# A helical minibinder against quinol monooxygenase YgiN

The starting design is a minibinder of 81 residues that lays its third and fourth helices across a mostly helical surface of the target, quinol monooxygenase YgiN from Actinomycetes.

Target sequence: MTVDRGQWTLLEAQPGKGDVLAEFLRECHGLAASETGTVAWLALRLSETTFGLLATFQGEPARRVHLAGAIPAGIAHAAGELLAGEPDSRPVDILGAT

Starting design: SEEEEEEEVRRFLEEVAEGRLSRREIIETFKRFLSSPRGSAAFFREFRRLAESGAASPEEFEDMRRAMAEAYRELEEEEER

The predicted pose of the binder on its target:
Amino acid sequence: MTVDRGQWTLLEAQPGKGDVLAEFLRECHGLAASETGTVAWLALRLSETTFGLLATFQGEPARRVHLAGAIPAGIAHAAGELLAGEPDSRPVDILGAT
Amino acid sequence: SEEEEEEEVRRFLEEVAEGRLSRREIIETFKRFLSSPRGSAAFFREFRRLAESGAASPEEFEDMRRAMAEAYRELEEEEER
Repeated sequence: MTVDRGQWTLLEAQPGKGDVLAEFLRECHGLAASETGTVAWLALRLSETTFGLLATFQGEPARRVHLAGAIPAGIAHAAGELLAGEPDSRPVDILGAT
Repeated sequence: SEEEEEEEVRRFLEEVAEGRLSRREIIETFKRFLSSPRGSAAFFREFRRLAESGAASPEEFEDMRRAMAEAYRELEEEEER
């Protein structure tokens, strides 16, 4: 299994919106769990208002499919209501996964 | 109510799975459901339930996922105007 690509995203909730964002991300996880090309999709709460997302893939084609999909689009659409700024998202290489 | 919204989404997704709607009808209705974070969460929940029930083929679910993404893109484009 060659899980070697990922996408790392930082999200900052508007003041008072941390719990709402957490619930939204829980539902995003439900959708991600059925997404064939996404090996892992982790939503991490780093503080009351700061969250990290890590999605992992076997190869670049699966990453591109995910990035064009409904989950990143839904998060981007929610930004005006829930986020203090734009998501900070970047590709990463996965150096090892188990 | 949230329960009423979820039921409406469920009924529509079942109708989409039956194959009787045009792509434009699907996207316009998805845009209404997906317009807010709360609506999106309800939609994602019902989409997962439909997927788990086996009511549609993998190809049909992939088409629905693409329609969801397109609906969000149209919503974002409309907000820029």

Structures and changes in binding all come from computer prediction, and none is measured in the laboratory.

On binder helix 3, Pro37 and Phe44 flank the target's Phe24, and Arg45 forms a salt bridge with target Glu27. On helix 4, Arg65 hydrogen-bonds to target Ser34, Met68 rests on target Leu31 and Ala70, and Tyr72, Leu75 and Glu76 gather around target His77. Each mutant carries edits to the binder and is compared with the reference, the best design up to that point.

## The surface from Gly69 to Leu82

The first mutant is L34Y/A69V/E79L. Binder Leu34 and Glu79 only graze target His77, while Ala69 lies against target Gly69. The mutant underperforms the starting design by a wide margin in silico, and no reliable complex is predicted. A branched valine may crowd the close approach to the glycine, though the other edits could also be responsible.

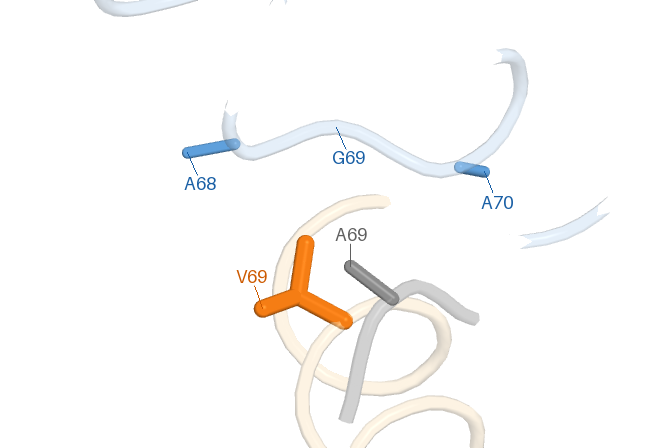
A69V, laid onto the earlier pose near target Ala68, Gly69 and Ala70, with the old side chain gray, the new one orange and target residues blue. These views use one predicted model apiece and draw its polar contacts as dashes; the discussion ignores those that don't recur across predictions.

In P37L/A41R/Y72F, the outgoing proline touches target Phe24, Ala78, Glu81 and Leu82, the alanine touches Glu27, and the tyrosine covers Ala70, Ala73, Gly74 and His77. This mutant outperforms in silico and becomes the reference. Leu37 keeps the proline's partners except Ala78, and Phe72 keeps the tyrosine's except Ala70. Arg41 lies on target Phe24 and forms a salt bridge with Glu27, which plausibly helps because arginine offers both a hydrocarbon stem and a positive tip. Binder Leu34 and Glu62 also gain hydrogen bonds to target His77 and Thr36, respectively. The edits' separate contributions are unknown.

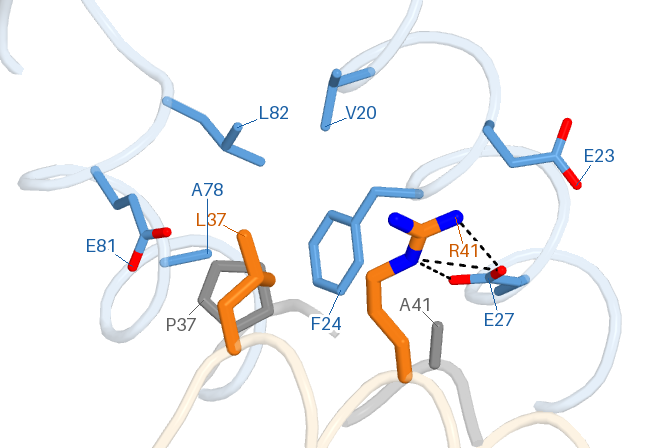
P37L and A41R among target Val20, Glu23, Phe24, Glu27, Ala78, Glu81 and Leu82.

## The Thr36 loop and the His77 helix

R41P/E62N/R65Y replaces the new arginine on target Phe24 and Glu27, the glutamate bonded to Thr36, and the arginine bonded to Ser34. In silico it underperforms severely, leaving the binder's placement uncertain. Proline probably disturbs helix 3, and neither asparagine nor tyrosine reproduces the reach and charge of the residue it replaces.

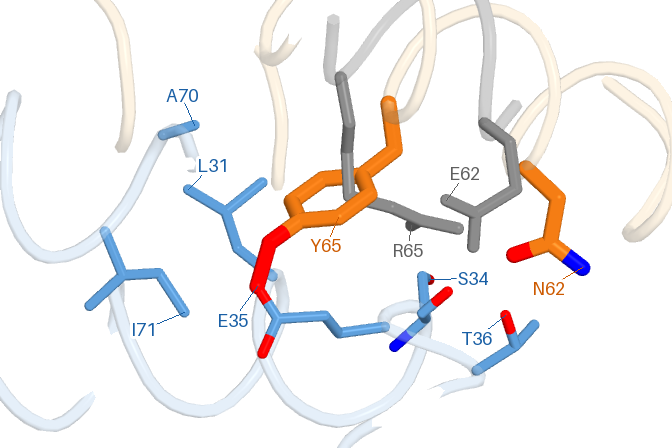
R65Y and E62N beside target Leu31, Ser34, Glu35, Thr36 and Ala70.

Next comes L34H/L37K/F72V. Binder Leu34 bonds through its backbone to target His77, Leu37 sits on Phe24, Glu81 and Leu82, and Phe72 covers Ala73, Gly74 and His77. The result is a large underperformance in silico, with no dependable model of the complex. Lysine brings charge to a partly oily patch, and valine is probably too short to replace the ring.

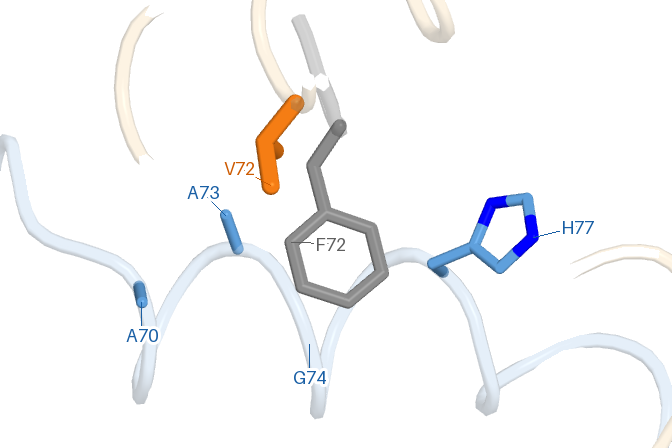
F72V, laid onto the earlier pose next to target Ala70, Ala73, Gly74 and His77.

E62V/F72M exchanges that same ring along with the glutamate on target Thr36. It too underperforms heavily in silico and finds no convincing position. Valine has no side-chain group for hydrogen bonding, and flexible methionine may cover the small target residues less well than a flat ring.

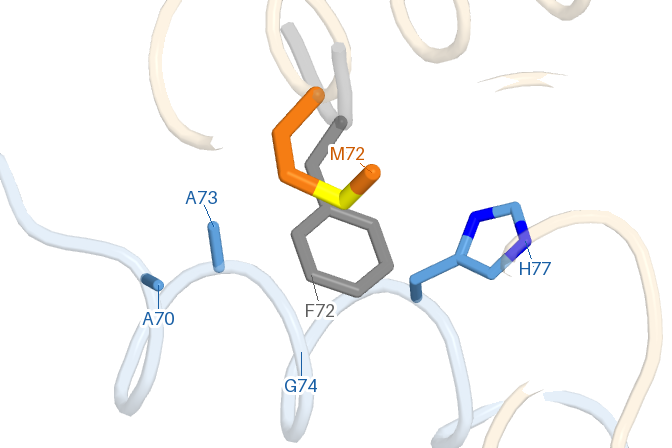
F72M, laid onto the earlier pose facing target Ala70, Ala73, Gly74 and His77.

## Around Phe24 and Glu27

In S40M/A51S/E60Q, the original serine just brushes target His77, and the alanine and glutamate have no lasting target contact. The mutant outperforms the reference in silico, so all three edits are carried forward. Met40 reaches target Phe24, Gly74 and His77, apparently filling space between two target helices that serine leaves open. Ser51 and Gln60 still lack steady partners, making methionine the likeliest contributor, although it is not tested alone.

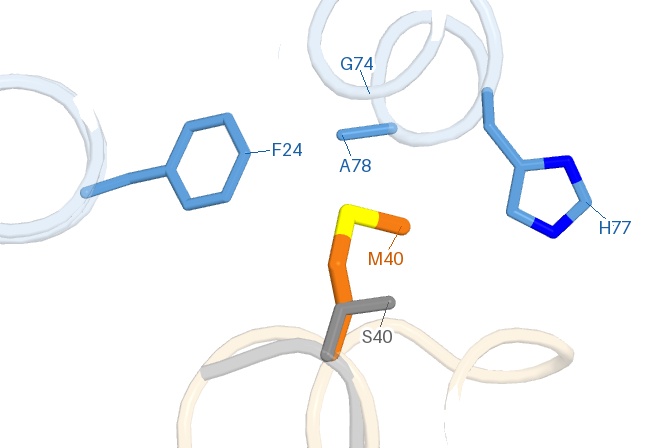
S40M with target Phe24, Gly74, His77 and Ala78.

L37P/M40A/R41A changes three binder residues that all rest on target Phe24, including the arginine paired with Glu27. It underperforms the reference by far in silico. Pro37 shifts to target Ala78, Glu81 and Leu82, Ala40 hardly reaches Phe24, and Ala41 touches Glu27 without a charge. Binder Arg48 picks up a salt bridge to that glutamate, but the hydrogen bonds from binder Leu34 and Glu62 disappear. Uncovering the target's aromatic ring is a likely cost.

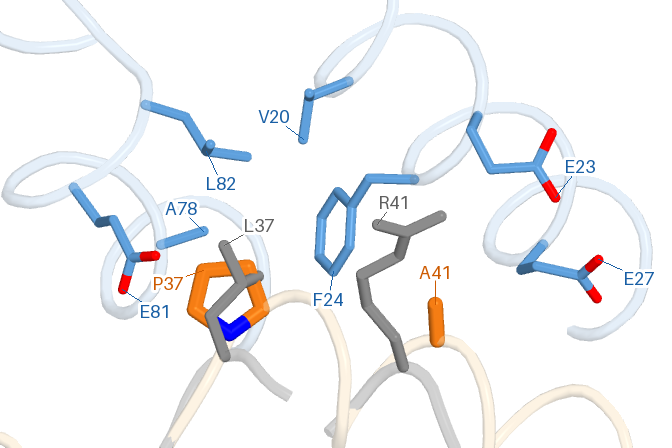
L37P and R41A near target Phe24, Glu27, Ala78, Glu81 and Leu82.

F44W/E62Y/A69N alters the phenylalanine seated on target Phe24, Glu27, Cys28 and Leu31, the glutamate on Thr36, and the alanine on Gly69. A steep underperformance follows in silico, and the complex cannot be modelled with confidence. Every replacement is larger, so crowding is a reasonable guess.

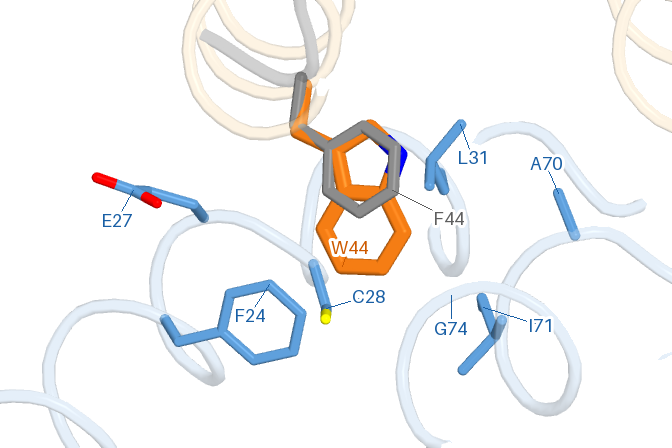
F44W among target Phe24, Glu27, Cys28, Leu31, Ala70, Ile71 and Gly74.

With L37F/R41L/R48K, the affected residues are the leucine on target Phe24, Glu81 and Leu82, the arginine on Phe24 and Glu27, and the arginine on Gly30. This combination greatly underperforms in silico. Phe37 actually extends its contacts to target Val20 and Ala78, and Lys48 stays on Gly30. Leu41 keeps Phe24 but loses Glu27, suggesting that extra hydrophobic contact does not make up for the salt bridge.

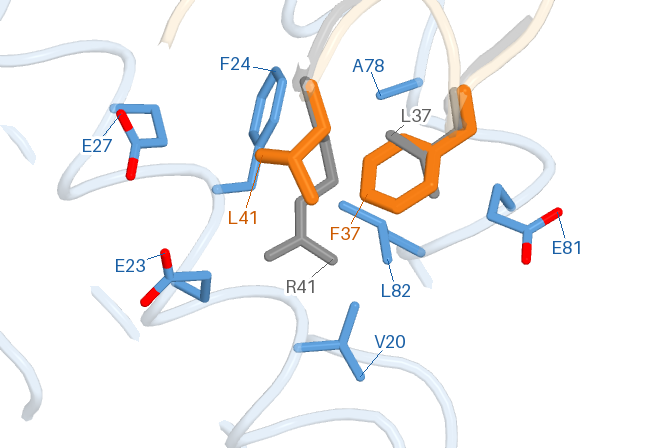
L37F and R41L against target Val20, Phe24, Glu27, Ala78, Glu81 and Leu82.

L34K/R41L/R73Q again replaces the arginine paired with target Glu27, together with the leucine bonded to His77 and an arginine that skims Ala68. In silico the mutant underperforms badly, with no trustworthy arrangement of the two chains. Leucine's inability to pair with the glutamate may again matter.

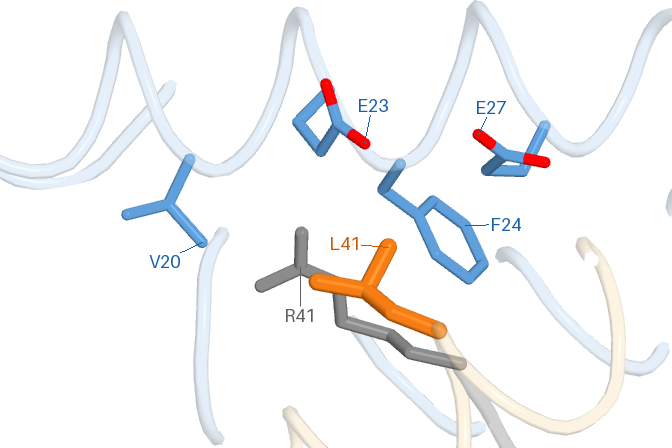
R41L beside target Val20, Glu23, Phe24 and Glu27.

## The Ser34 rim and the adjoining core

A42V/F61L changes two binder residues that have no steady contact with the target. It outperforms in silico and takes over as the reference. Val42 still has no partner, and Leu61 only grazes target Ser34. Nearby, binder Glu62 now also packs against target Thr36, and Arg65 adds a hydrogen bond to the backbone of Leu31. The edited residues' own contacts do not explain the gain, which may reflect a subtle resettling of the binder's helices.

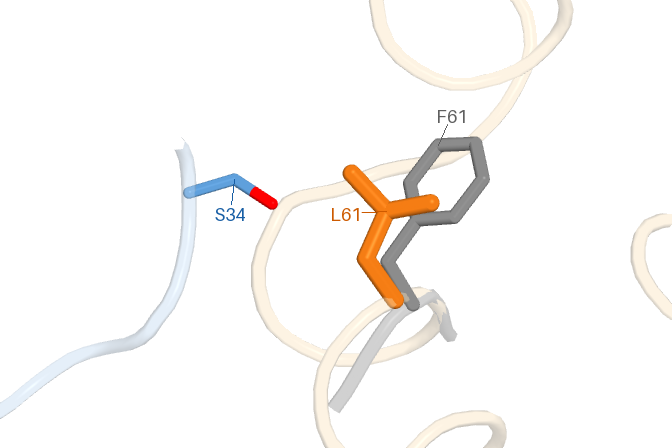
F61L next to target Ser34.

M40A/R41A/E62R takes out the methionine spanning target Phe24, Gly74, His77 and now Ala78, the arginine on Phe24 and Glu27, and the glutamate on Thr36. It markedly underperforms in silico. Both alanines scarcely reach the target, and Arg62 finds no stable partner. The mutant thus gives up packing, a salt bridge and hydrogen bonds together, any of which could account for the drop.

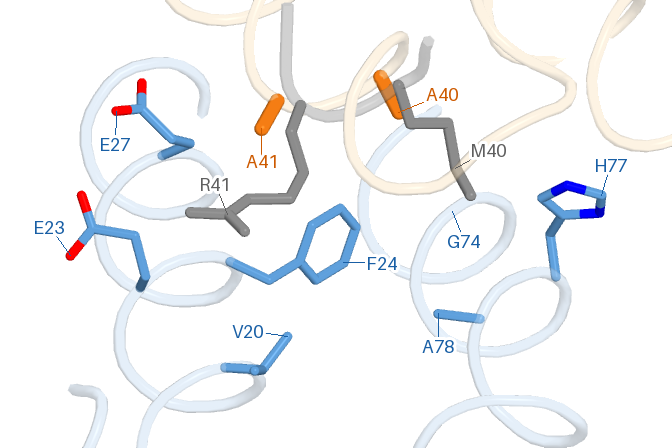
M40A and R41A facing target Phe24, Glu27, Gly74, His77 and Ala78.

L37A/M40Y/L75E edits the leucine on target Phe24, Glu81 and Leu82, the methionine between Phe24 and His77, and the leucine against His77. The underperformance in silico is large, and no credible binding position emerges. Alanine probably leaves a gap, tyrosine may be too rigid for the methionine's space, and glutamate replaces a nonpolar contact with charge.

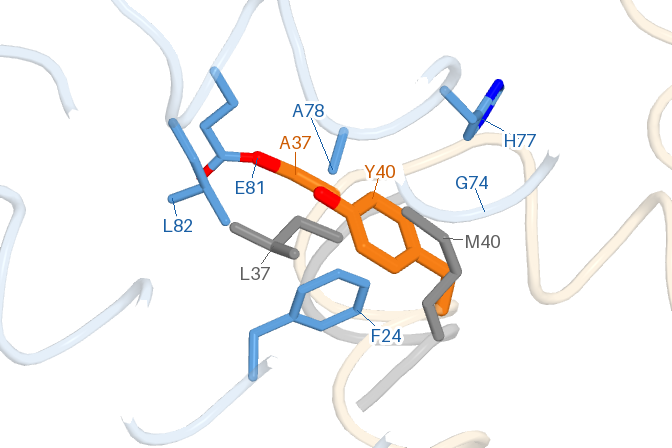
M40Y and L37A near target Phe24, Gly74, His77, Ala78, Glu81 and Leu82.

## The polar contacts at His77, Thr36 and Glu27

L34I/E76D/E79M centers on target His77, which hydrogen-bonds to the backbone of binder Leu34 and to Glu76, and lightly touches Glu79. The mutant underperforms strongly in silico. Ile34 and Asp76 now only skim the histidine, Met79 has no steady contact, and the backbone bond from binder Ser35 is lost too. Aspartate may be too short, while isoleucine's branching may shift the local backbone.

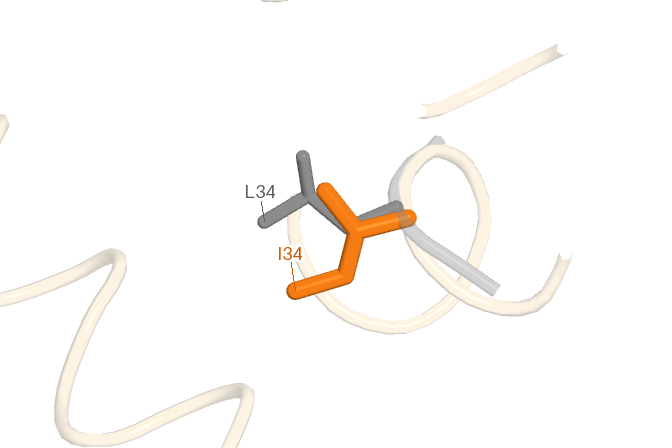
L34I, with no target residue near enough to be drawn.

In L34Y/S51A/F72Y, the leucine bonds to target His77, the serine by now brushes Ser34, and the phenylalanine covers Ala73, Gly74 and His77. This set underperforms substantially in silico. Tyr34 preserves the backbone bond, but Tyr72 loses target Gly74, and binder Leu75 leaves His77. The added hydroxyl may nudge helix 4, although the starting design accommodates tyrosine here.

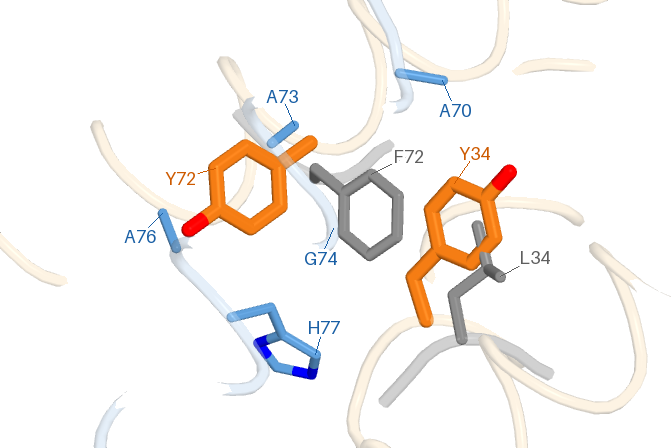
F72Y and L34Y around target Ala70, Ala73, Gly74, Ala76 and His77.

S51A/E62R/F72Y combines those same serine and phenylalanine edits with replacement of the glutamate bonded to target Thr36. In silico it underperforms by a long way. Here Tyr72 keeps all of phenylalanine's partners, so displacement of the ring cannot be a general explanation. Arg62 again lacks a steady contact, and binder Leu34 and Arg65 lose their bonds to target His77 and Leu31, respectively. Losing the hold on the Thr36 loop is a plausible cause.

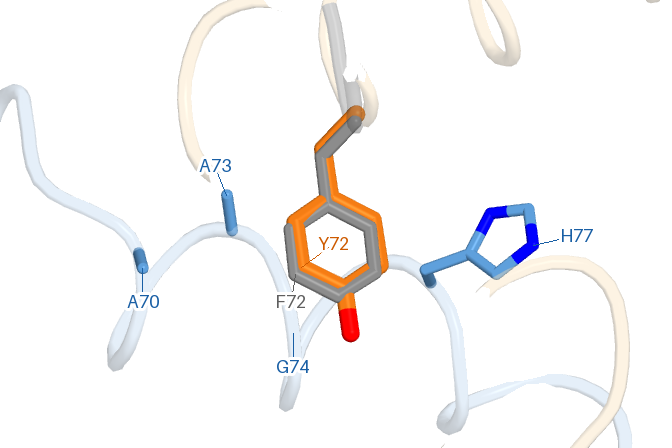
F72Y over target Ala70, Ala73, Gly74 and His77.

L34F/R41S/R45Y replaces the leucine bonded to target His77 and both arginines paired with Glu27. It underperforms sharply in silico. Phe34 retains its backbone bond, though binder Ser35 does not, and Ser41 and Tyr45 make only glancing contact. The likely cost is that neither offers the target's glutamate a positive charge.

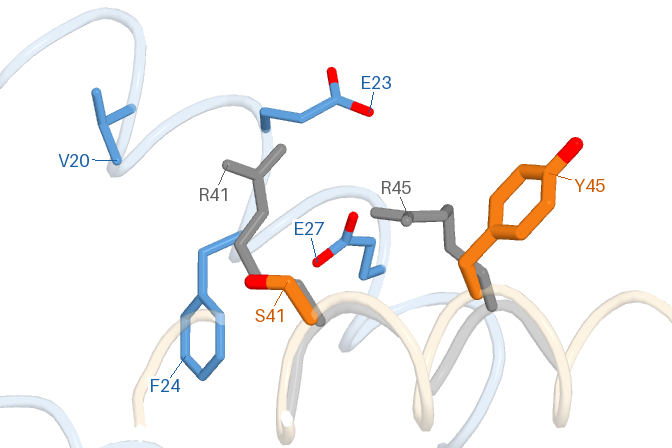
R41S and R45Y beside target Val20, Glu23, Phe24 and Glu27.

## The interface as a whole

The best design carries P37L/S40M/A41R/A42V/A51S/E60Q/F61L/Y72F. It far outperforms the starting design in silico, and its interface is predicted with confidence.

Final design: SEEEEEEEVRRFLEEVAEGRLSRREIIETFKRFLSSLRGMRVFFREFRRLSESGAASPEQLEDMRRAMAEAFRELEEEEER

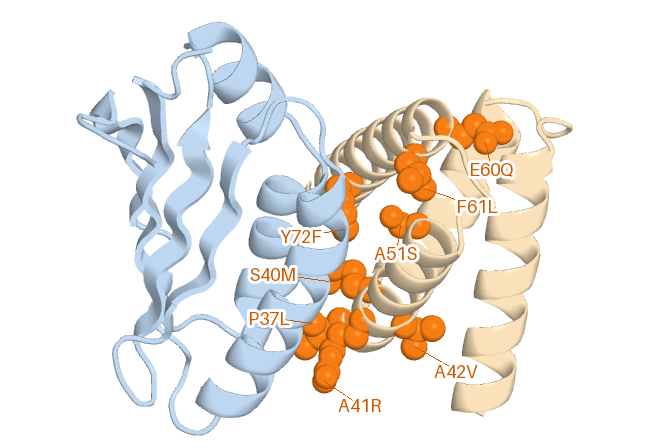
The final complex, with the target pale blue, the binder pale orange and the side chains that differ from the start as orange spheres.

Because edits always come in groups, preferences at single positions remain inferences. The predictions favor a hydrophobic center, with binder Leu37, Met40 and Phe44 around target Phe24, Phe47 and Met68 on Leu31, and Phe72 over Ala73, Gly74 and His77. A small residue at binder position 69 appears to suit the close approach to target Gly69.

Around this center, the predictions favor long polar side chains: Arg41 and Arg45 for target Glu27, Glu62 for Thr36, and Arg65 for Ser34 and the neighboring backbone. Target His77 is best served by Leu75, Glu76 and the backbone of binder residues 34 and 35.

The predictions discourage shrinking the side chains on target Phe24, putting charge at hydrophobic contacts, and adding bulk where the fit is already close. Most consistently, every mutant that gives up binder Arg41 or Glu62 fares far worse in silico.